The target is a MADS-box domain-containing protein from Leotiomycetes.

Target sequence: MDNVNVKRNEERKKRKKKNEGINRRKKTLIKKAYELGKLDGIDVALIISKYGRYTTYSSNGYASRFPSMAEIQAAYPLPKNLLPKDVERRLSNKRKEITEEE

Starting binder sequence: DPPFVVEPDRDYILLGLDLKGIRLQIRREPDPDGRPVVRVRMRGDLSDVPPEDARAVRDLIAEAARLAAQ

Folding the sequences together gives this model.
């Protein structure tokens, strides 16, 4: 009984650390996409599907041939959709308002 | 080149750039019997892109590949 509880706690810690690493890489990828989309003549659209969760980013005015928003919004768990405003807020405020789930 | 498709229940990263219509799909391939691989499929041509923009695109691809490998 006690050994099973210790193993379950250790597995939970491993999952949390893996999710934190994935969330950090997602933030880095979104940041790089945002920075690229600030260059003149470049617009960016980004869809991340990872472990059954969607995260999207698109620069202002970008028309995309990605899956329709209806297809993305029908996904479960519900997607986290970011706009340039949301990314700018994260970059200018050290405490992020939205934490990536995974 | 096959069209880019959304595959339910799979990890992938789709990246669309309004830069000569370049489109990228980066995903972890299904594990057949050994090591998973990260595949990058690109439609478009970087030959007309200024070197600095091409470098930024390659950096973005590298970061997407690292995420896909996790």
């Amino acid at each position: 009984m006690d050994n099973v509880n210790v193993k379950r706690n250790e597995e939970r810690k491993k999952r949390k650390k893996k999710n934190e690493g994935i969330n950090r890489r997602k933030k880095t990828l979104i940041k790089k996409a945002y920075e690229l989309g600030k260059l003149d003549g470049i617009d960016v659209a980004l869809i991340i599907s990872k472990y059954g969760r969607y995260t999207t980013y698109s620069s202002n005015g970008y028309a995309s041939r990605f899956p329709s928003m209806a297809e993305i919004q029908a996904a479960y768990p519900l997607p986290k959709n970011l706009l340039p405003k949301d990314v700018e807020r994260r970059l200018s405020n050290k405490r992020k308002e939205i934490t990536e789930e995974e | 080149d096959p069209p880019f498709v959304v595959e339910p229940d799979r990890d992938y990263i789709l990246l669309g750039l309004d830069l000569k219509g370049i489109r990228l799909q980066i995903r972890r391939e299904p594990d057949p019997d050994g090591r998973p691989v990260v595949r990058v499929r690109m439609r478009g041509d970087l030959s007309d892109v200024p070197p600095e923009d091409a470098r930024a695109v390659r950096d973005l691809i590298a970061e997407a590949a690292r995420l896909a490998a996790q």

All structures here are computed, and every verdict on binding is a prediction drawn from scoring a modeled interface.

What does Lys20Phe do in a binder loop? Lys20 has no lasting contact with the target. The variant is superior to the start by the score and becomes the reference, the design on which further mutations are made and judged. Phe20 rests against target Ile42, probably adding useful hydrophobic contact, although binder Asp11 stops packing against target Tyr51.

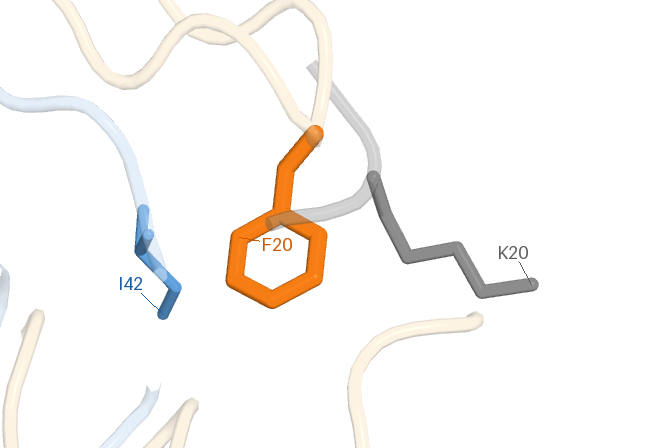
Lys20Phe beside target Ile42, with the old side chain gray, the new one orange and the target blue. The close-ups each come from a single predicted structure, whose polar contacts are dashed; the text goes by what most predictions agree on, which may be fewer bonds.

How does Ile13Leu fare in the binder's first strand? Ile13 lies against target Leu29 and Ile48. By the score, leucine is far inferior, and the complex cannot be modeled reliably. The two residues are the same size, so isoleucine's shape or its preference for strands may be what counts.

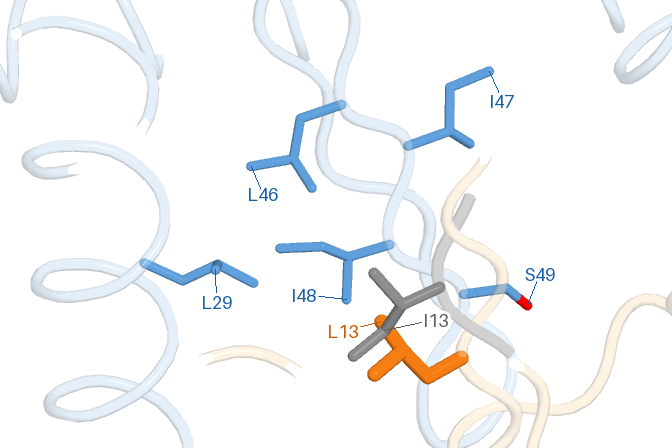
Ile13Leu overlaid on the reference pose, near target Leu29 and Ile48.

What comes of Val57Leu in the binder's helix? Val57 just grazes target Leu36. This step is inferior by the score. Leucine makes the same faint contact, while binder Ala68 loses a backbone hydrogen bond to target Lys50 and binder Gln70 gains a hydrogen bond to target Arg25. The local contacts do not explain the drop.

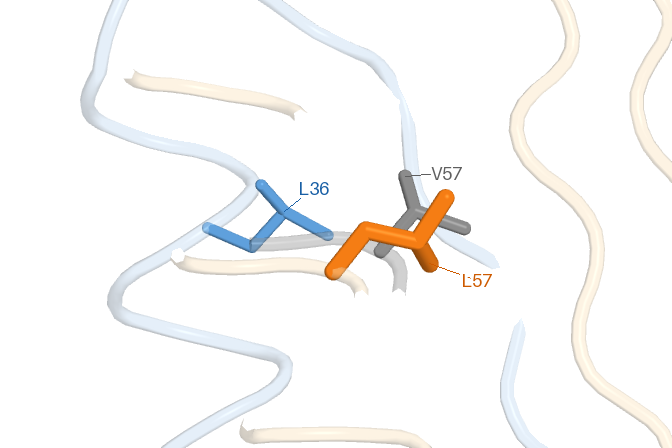
Val57Leu beside target Leu36.

What happens with Phe4Tyr, in the binder's opening loop? Phe4 makes no consistent target contact. The score rates tyrosine inferior, even though it now meets target Phe66. Its hydroxyl might be costly to bury, but the contacts offer no clear cause.

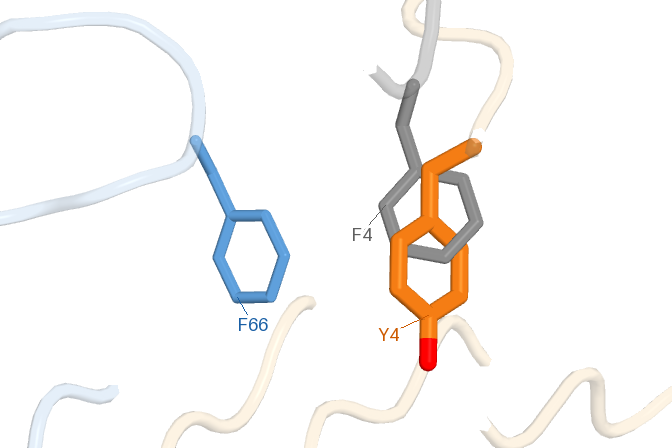
Phe4Tyr beside target Phe66.

Does Gln70Glu matter at the binder's tail? Gln70 touches target Ile22 and Arg25 and has a backbone hydrogen bond to Tyr51. The score is about level, so the reference stands. Glutamate keeps that bond and forms a salt bridge with Arg25 but leaves Ile22, changes that may cancel out.

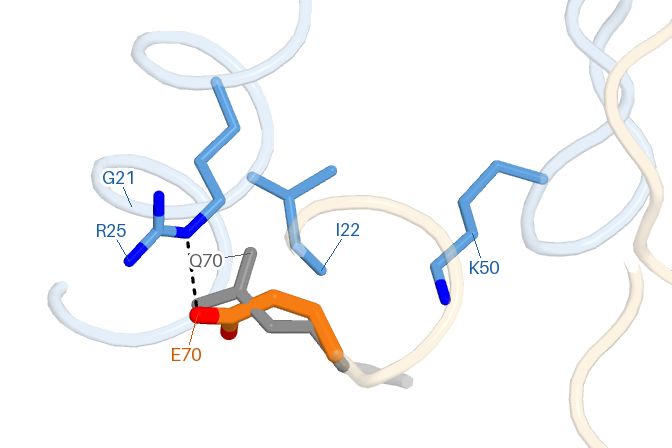
Gln70Glu with target Ile22, Arg25 and Lys50.

What is the effect of Tyr12Gly in the binder's first strand? Tyr12 pairs backbone to backbone with target Ser49, packs against Ser49 and Tyr54, and hydrogen-bonds to Tyr54. Glycine is far inferior by the score, with no dependable placement of the binder. Removing the side chain probably both sacrifices its contacts and loosens the strand.

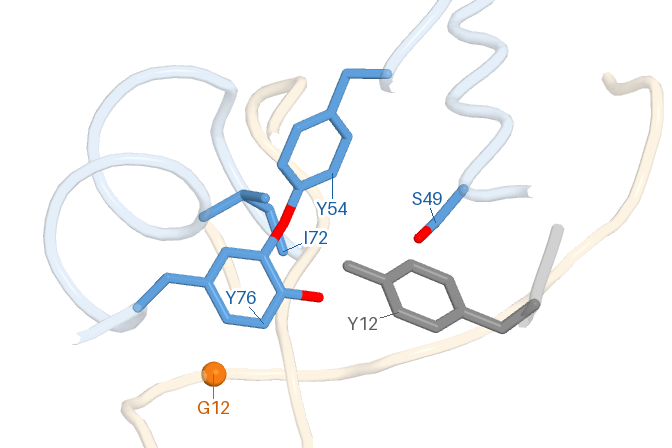
Tyr12Gly overlaid on the reference pose, near target Ser49 and Tyr54.

How does the binder's helix respond to Asp59Tyr? Asp59 sits against target Lys32 and forms a salt bridge with it. The variant proves far inferior by the score, and its bound position is uncertain. Losing the charge, adding a bulky ring, or both could be responsible.

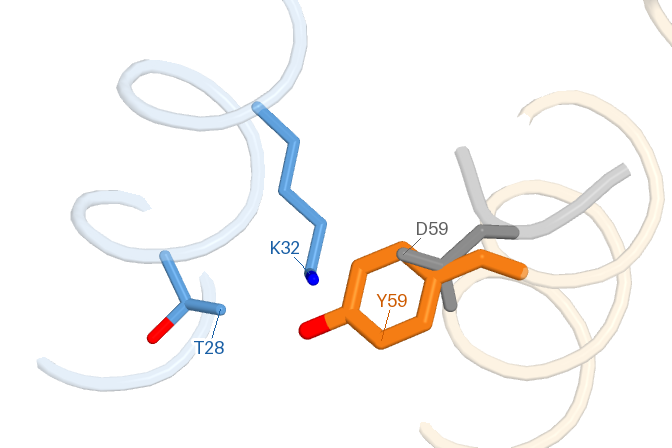
Asp59Tyr overlaid on the reference pose, near target Thr28 and Lys32.

What about Val6Ala in the binder's opening loop? Val6 only brushes target Pro67. The score hardly moves, and valine stays. Alanine contacts target Ile72 instead, suggesting that this loop can trade one small nonpolar contact for another.

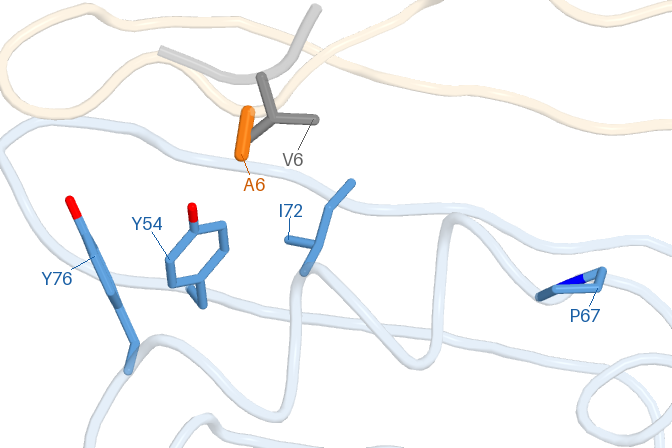
Val6Ala with target Pro67 and Ile72.

Where does Asp11Ser lead, in the loop before the binder's first strand? Asp11 packs against target Lys50, forms a salt bridge with it and hydrogen-bonds to the backbone of target Tyr51. Serine is far inferior by the score and yields no trustworthy complex. A short, neutral side chain cannot supply the charge pairing that likely anchors this loop.

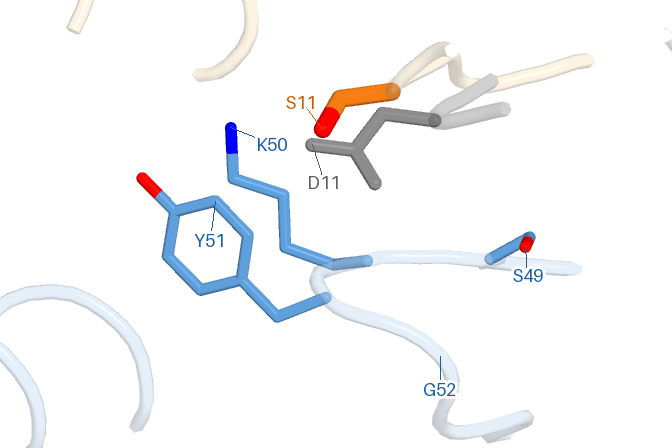
Asp11Ser overlaid on the reference pose, near target Lys50 and Tyr51.

And Asp59Trp, in the binder's helix? This mutation also replaces the aspartate paired with target Lys32. The result is far inferior by the score, with the binding arrangement unresolved. Like tyrosine, tryptophan removes charge and adds bulk at once, so the two effects cannot be separated.

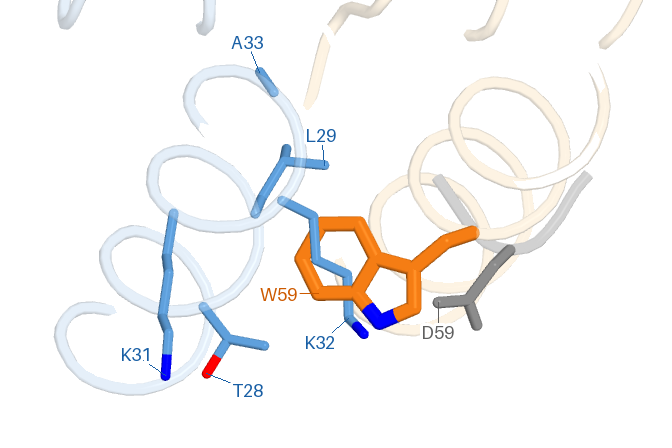
Asp59Trp overlaid on the reference pose, near target Thr28, Lys31 and Lys32.

What follows from reversing a charge with Glu63Lys? On the binder's helix, Glu63 forms a salt bridge with target Arg25 and lies along Thr28, Leu29 and Lys32. By the score this step is far inferior, and no convincing complex emerges. Lysine is probably repelled by the target's Arg25 and Lys32.

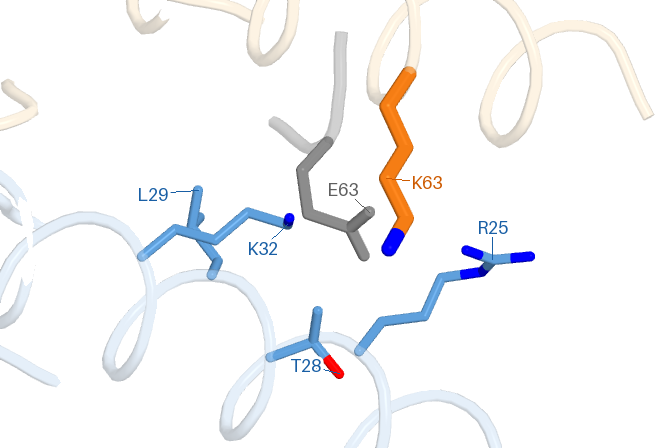
Glu63Lys overlaid on the reference pose, near target Arg25 and Lys32.

How does Leu19Pro play out in the binder loop that holds Phe20? Leu19 leans on target Ile42. The variant is superior by the score and becomes the reference, carrying both Pro19 and Phe20. Proline itself has no persistent target contact, but binder Val6 gains contact with target Ser68, binder Val57 settles onto target Leu36, and binder Asp18 no longer sits close to the like charge of target Asp43. Meanwhile, binder Ile13 eases off target Leu29, and binder Asp59 loses its salt bridge to target Lys32. Proline may stiffen the loop in a shape that suits the interface as a whole.

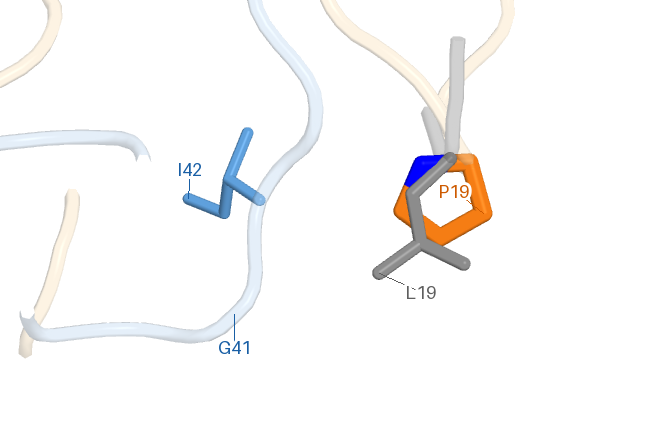
Leu19Pro with target Gly41 and Ile42.

What does Glu63Phe change on the binder's helix? Glu63 still pairs with target Arg25 and touches Thr28, Leu29 and Lys32. The two designs are comparable by the score, so glutamate remains. Phenylalanine covers all four residues, and among other shifts binder Asp53 reaches target Leu39 while binder Leu67 leaves target Ile48. Packing by the ring may make up for the missing salt bridge.

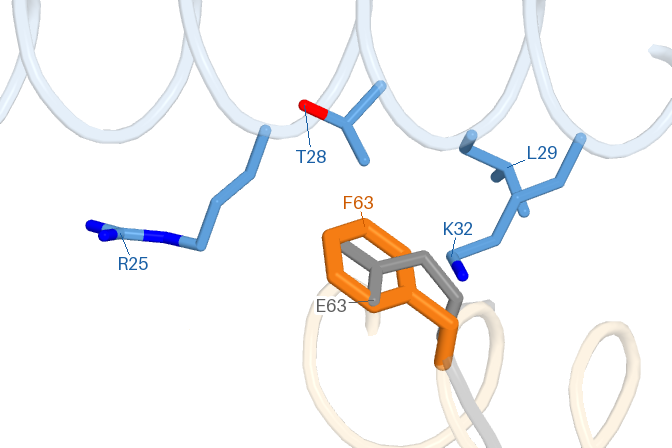
Glu63Phe with target Arg25, Thr28, Leu29 and Lys32.

How does the loop mutation Asp11Met compare? Binder Asp11 holds a salt bridge to target Lys50 and a hydrogen bond to the Tyr51 backbone. Methionine comes out inferior by the score. It merely skims target Ser49, Lys50 and Tyr51, and the backbone hydrogen bond of binder Arg10 moves from Ser49 to Tyr51. As with serine, the missing carboxylate is the likely cost.

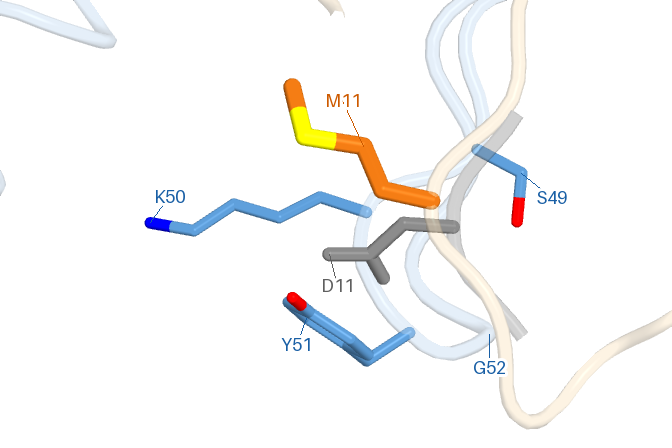
Asp11Met with target Ser49, Lys50 and Tyr51.

What does Leu14Phe bring to the binder's first strand? Leu14 pairs its backbone with target Ile47 and nestles against Ile47 and Phe66. The score marks the variant as inferior. Phenylalanine keeps those contacts and adds target Pro67, while binder Val6 shifts from target Ser68 to Tyr54 and binder Ile13 regains target Leu29. The ring may disturb the neighboring loop, though the contacts give no firm explanation.

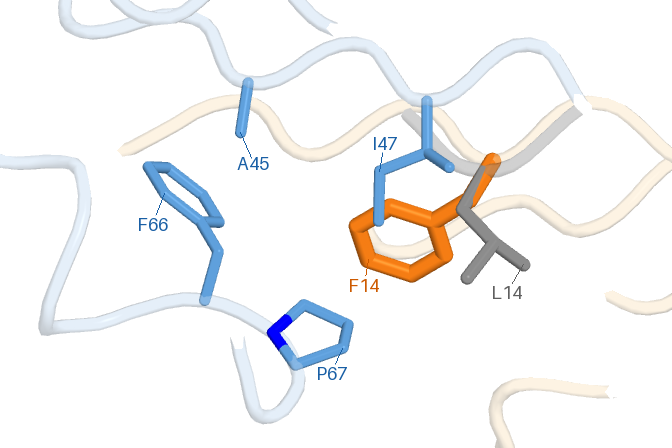
Leu14Phe with target Ile47, Phe66 and Pro67.

What results from Leu60Pro, midway along the binder's helix? Leu60 rests on target Lys32 and Ala33. This step is far inferior by the score and leaves the binder without a reliable position. Proline lacks the backbone hydrogen that a helix needs, so it probably distorts the helix as well as removing leucine's packing.

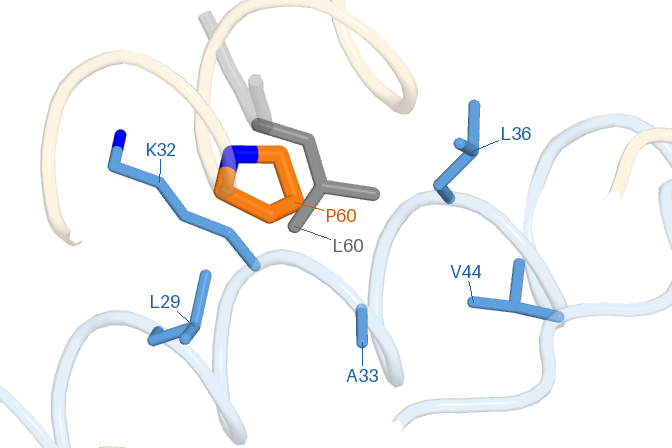
Leu60Pro overlaid on the reference pose, near target Lys32 and Ala33.

How does Val57Trp turn out? In the reference, this binder helix valine contacts target Leu36. The score is essentially unchanged, and the mutation is not kept. Tryptophan also lies on Leu36, binder Leu17 moves from target Val44 to Leu36, and binder Asp59 recovers its salt bridge with target Lys32. There seems to be room here, so size alone cannot explain leucine's earlier result.

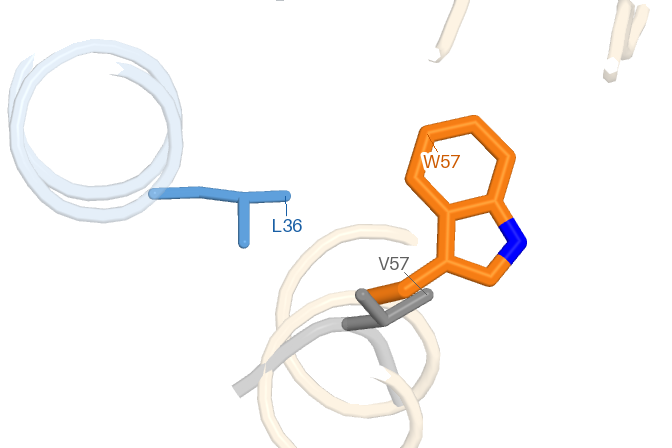
Val57Trp beside target Leu36.

What does the binder's helix make of Leu60Tyr? The leucine being replaced packs against target Lys32 and Ala33. Tyrosine is far inferior by the score, with no well-defined complex. Its longer, polar-tipped ring probably fits poorly where the two helices meet.

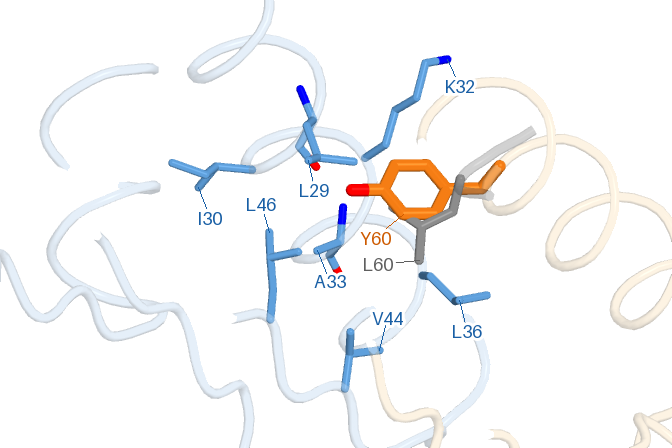
Leu60Tyr overlaid on the reference pose, near target Leu29, Lys32, Ala33 and Leu36.

What happens with Ile13Trp in the binder's first strand? Ile13 now makes only light contact with target Leu29, Leu46 and Ile47. The score places the variant far inferior to the reference, and its docking is uncertain. Together with the leucine result, this suggests a site that is selective for shape despite its light contacts.

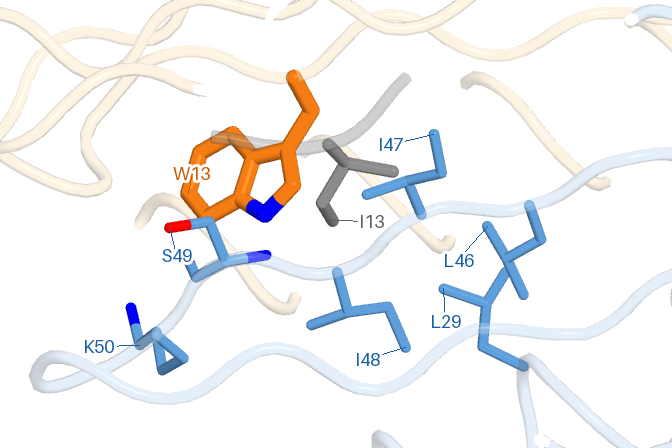
Ile13Trp overlaid on the reference pose, near target Leu29, Leu46 and Ile47.

Which design ranks highest overall? It is the reference carrying Leu19Pro and Lys20Phe, which is far superior to the start by the score and has a confidently predicted interface.

Final binder sequence: DPPFVVEPDRDYILLGLDPFGIRLQIRREPDPDGRPVVRVRMRGDLSDVPPEDARAVRDLIAEAARLAAQ

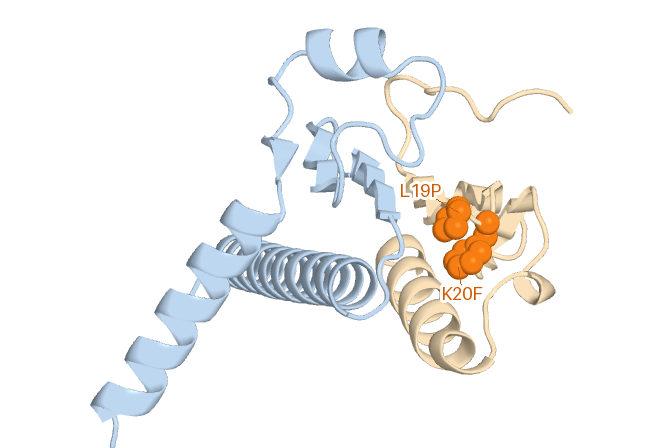
The final complex, with the target pale blue, the binder pale orange and the side chains that differ from the start as orange spheres.

What does this target want from a binder? The predictions favor a strand whose backbone pairs, through binder residues 12, 14, 16 and 18, with target Ser49, Ile47, Ala45 and Asp43. Along it they prefer Tyr12 for its ring and hydroxyl, branched Ile13 and aliphatic Leu14, preceded by an acidic Asp11 facing target Lys50. In the following binder loop they favor a rigid Pro19 and a hydrophobic Phe20, the latter against target Ile42.

On the binder's helix, the predictions favor Leu60 against target Lys32 and Ala33, and aspartate over large aromatics at position 59, although its salt bridge appears dispensable. Binder position 63 accepts glutamate or phenylalanine, and position 57 accepts valine or tryptophan but does less well with leucine. Positions 6 and 70 tolerate the modest changes tried. The changes to avoid in the binder are a positive charge at 63, proline or tyrosine at 60, loss of the acid at 11, glycine at 12, and a reshaped or larger side chain at 13 or 14.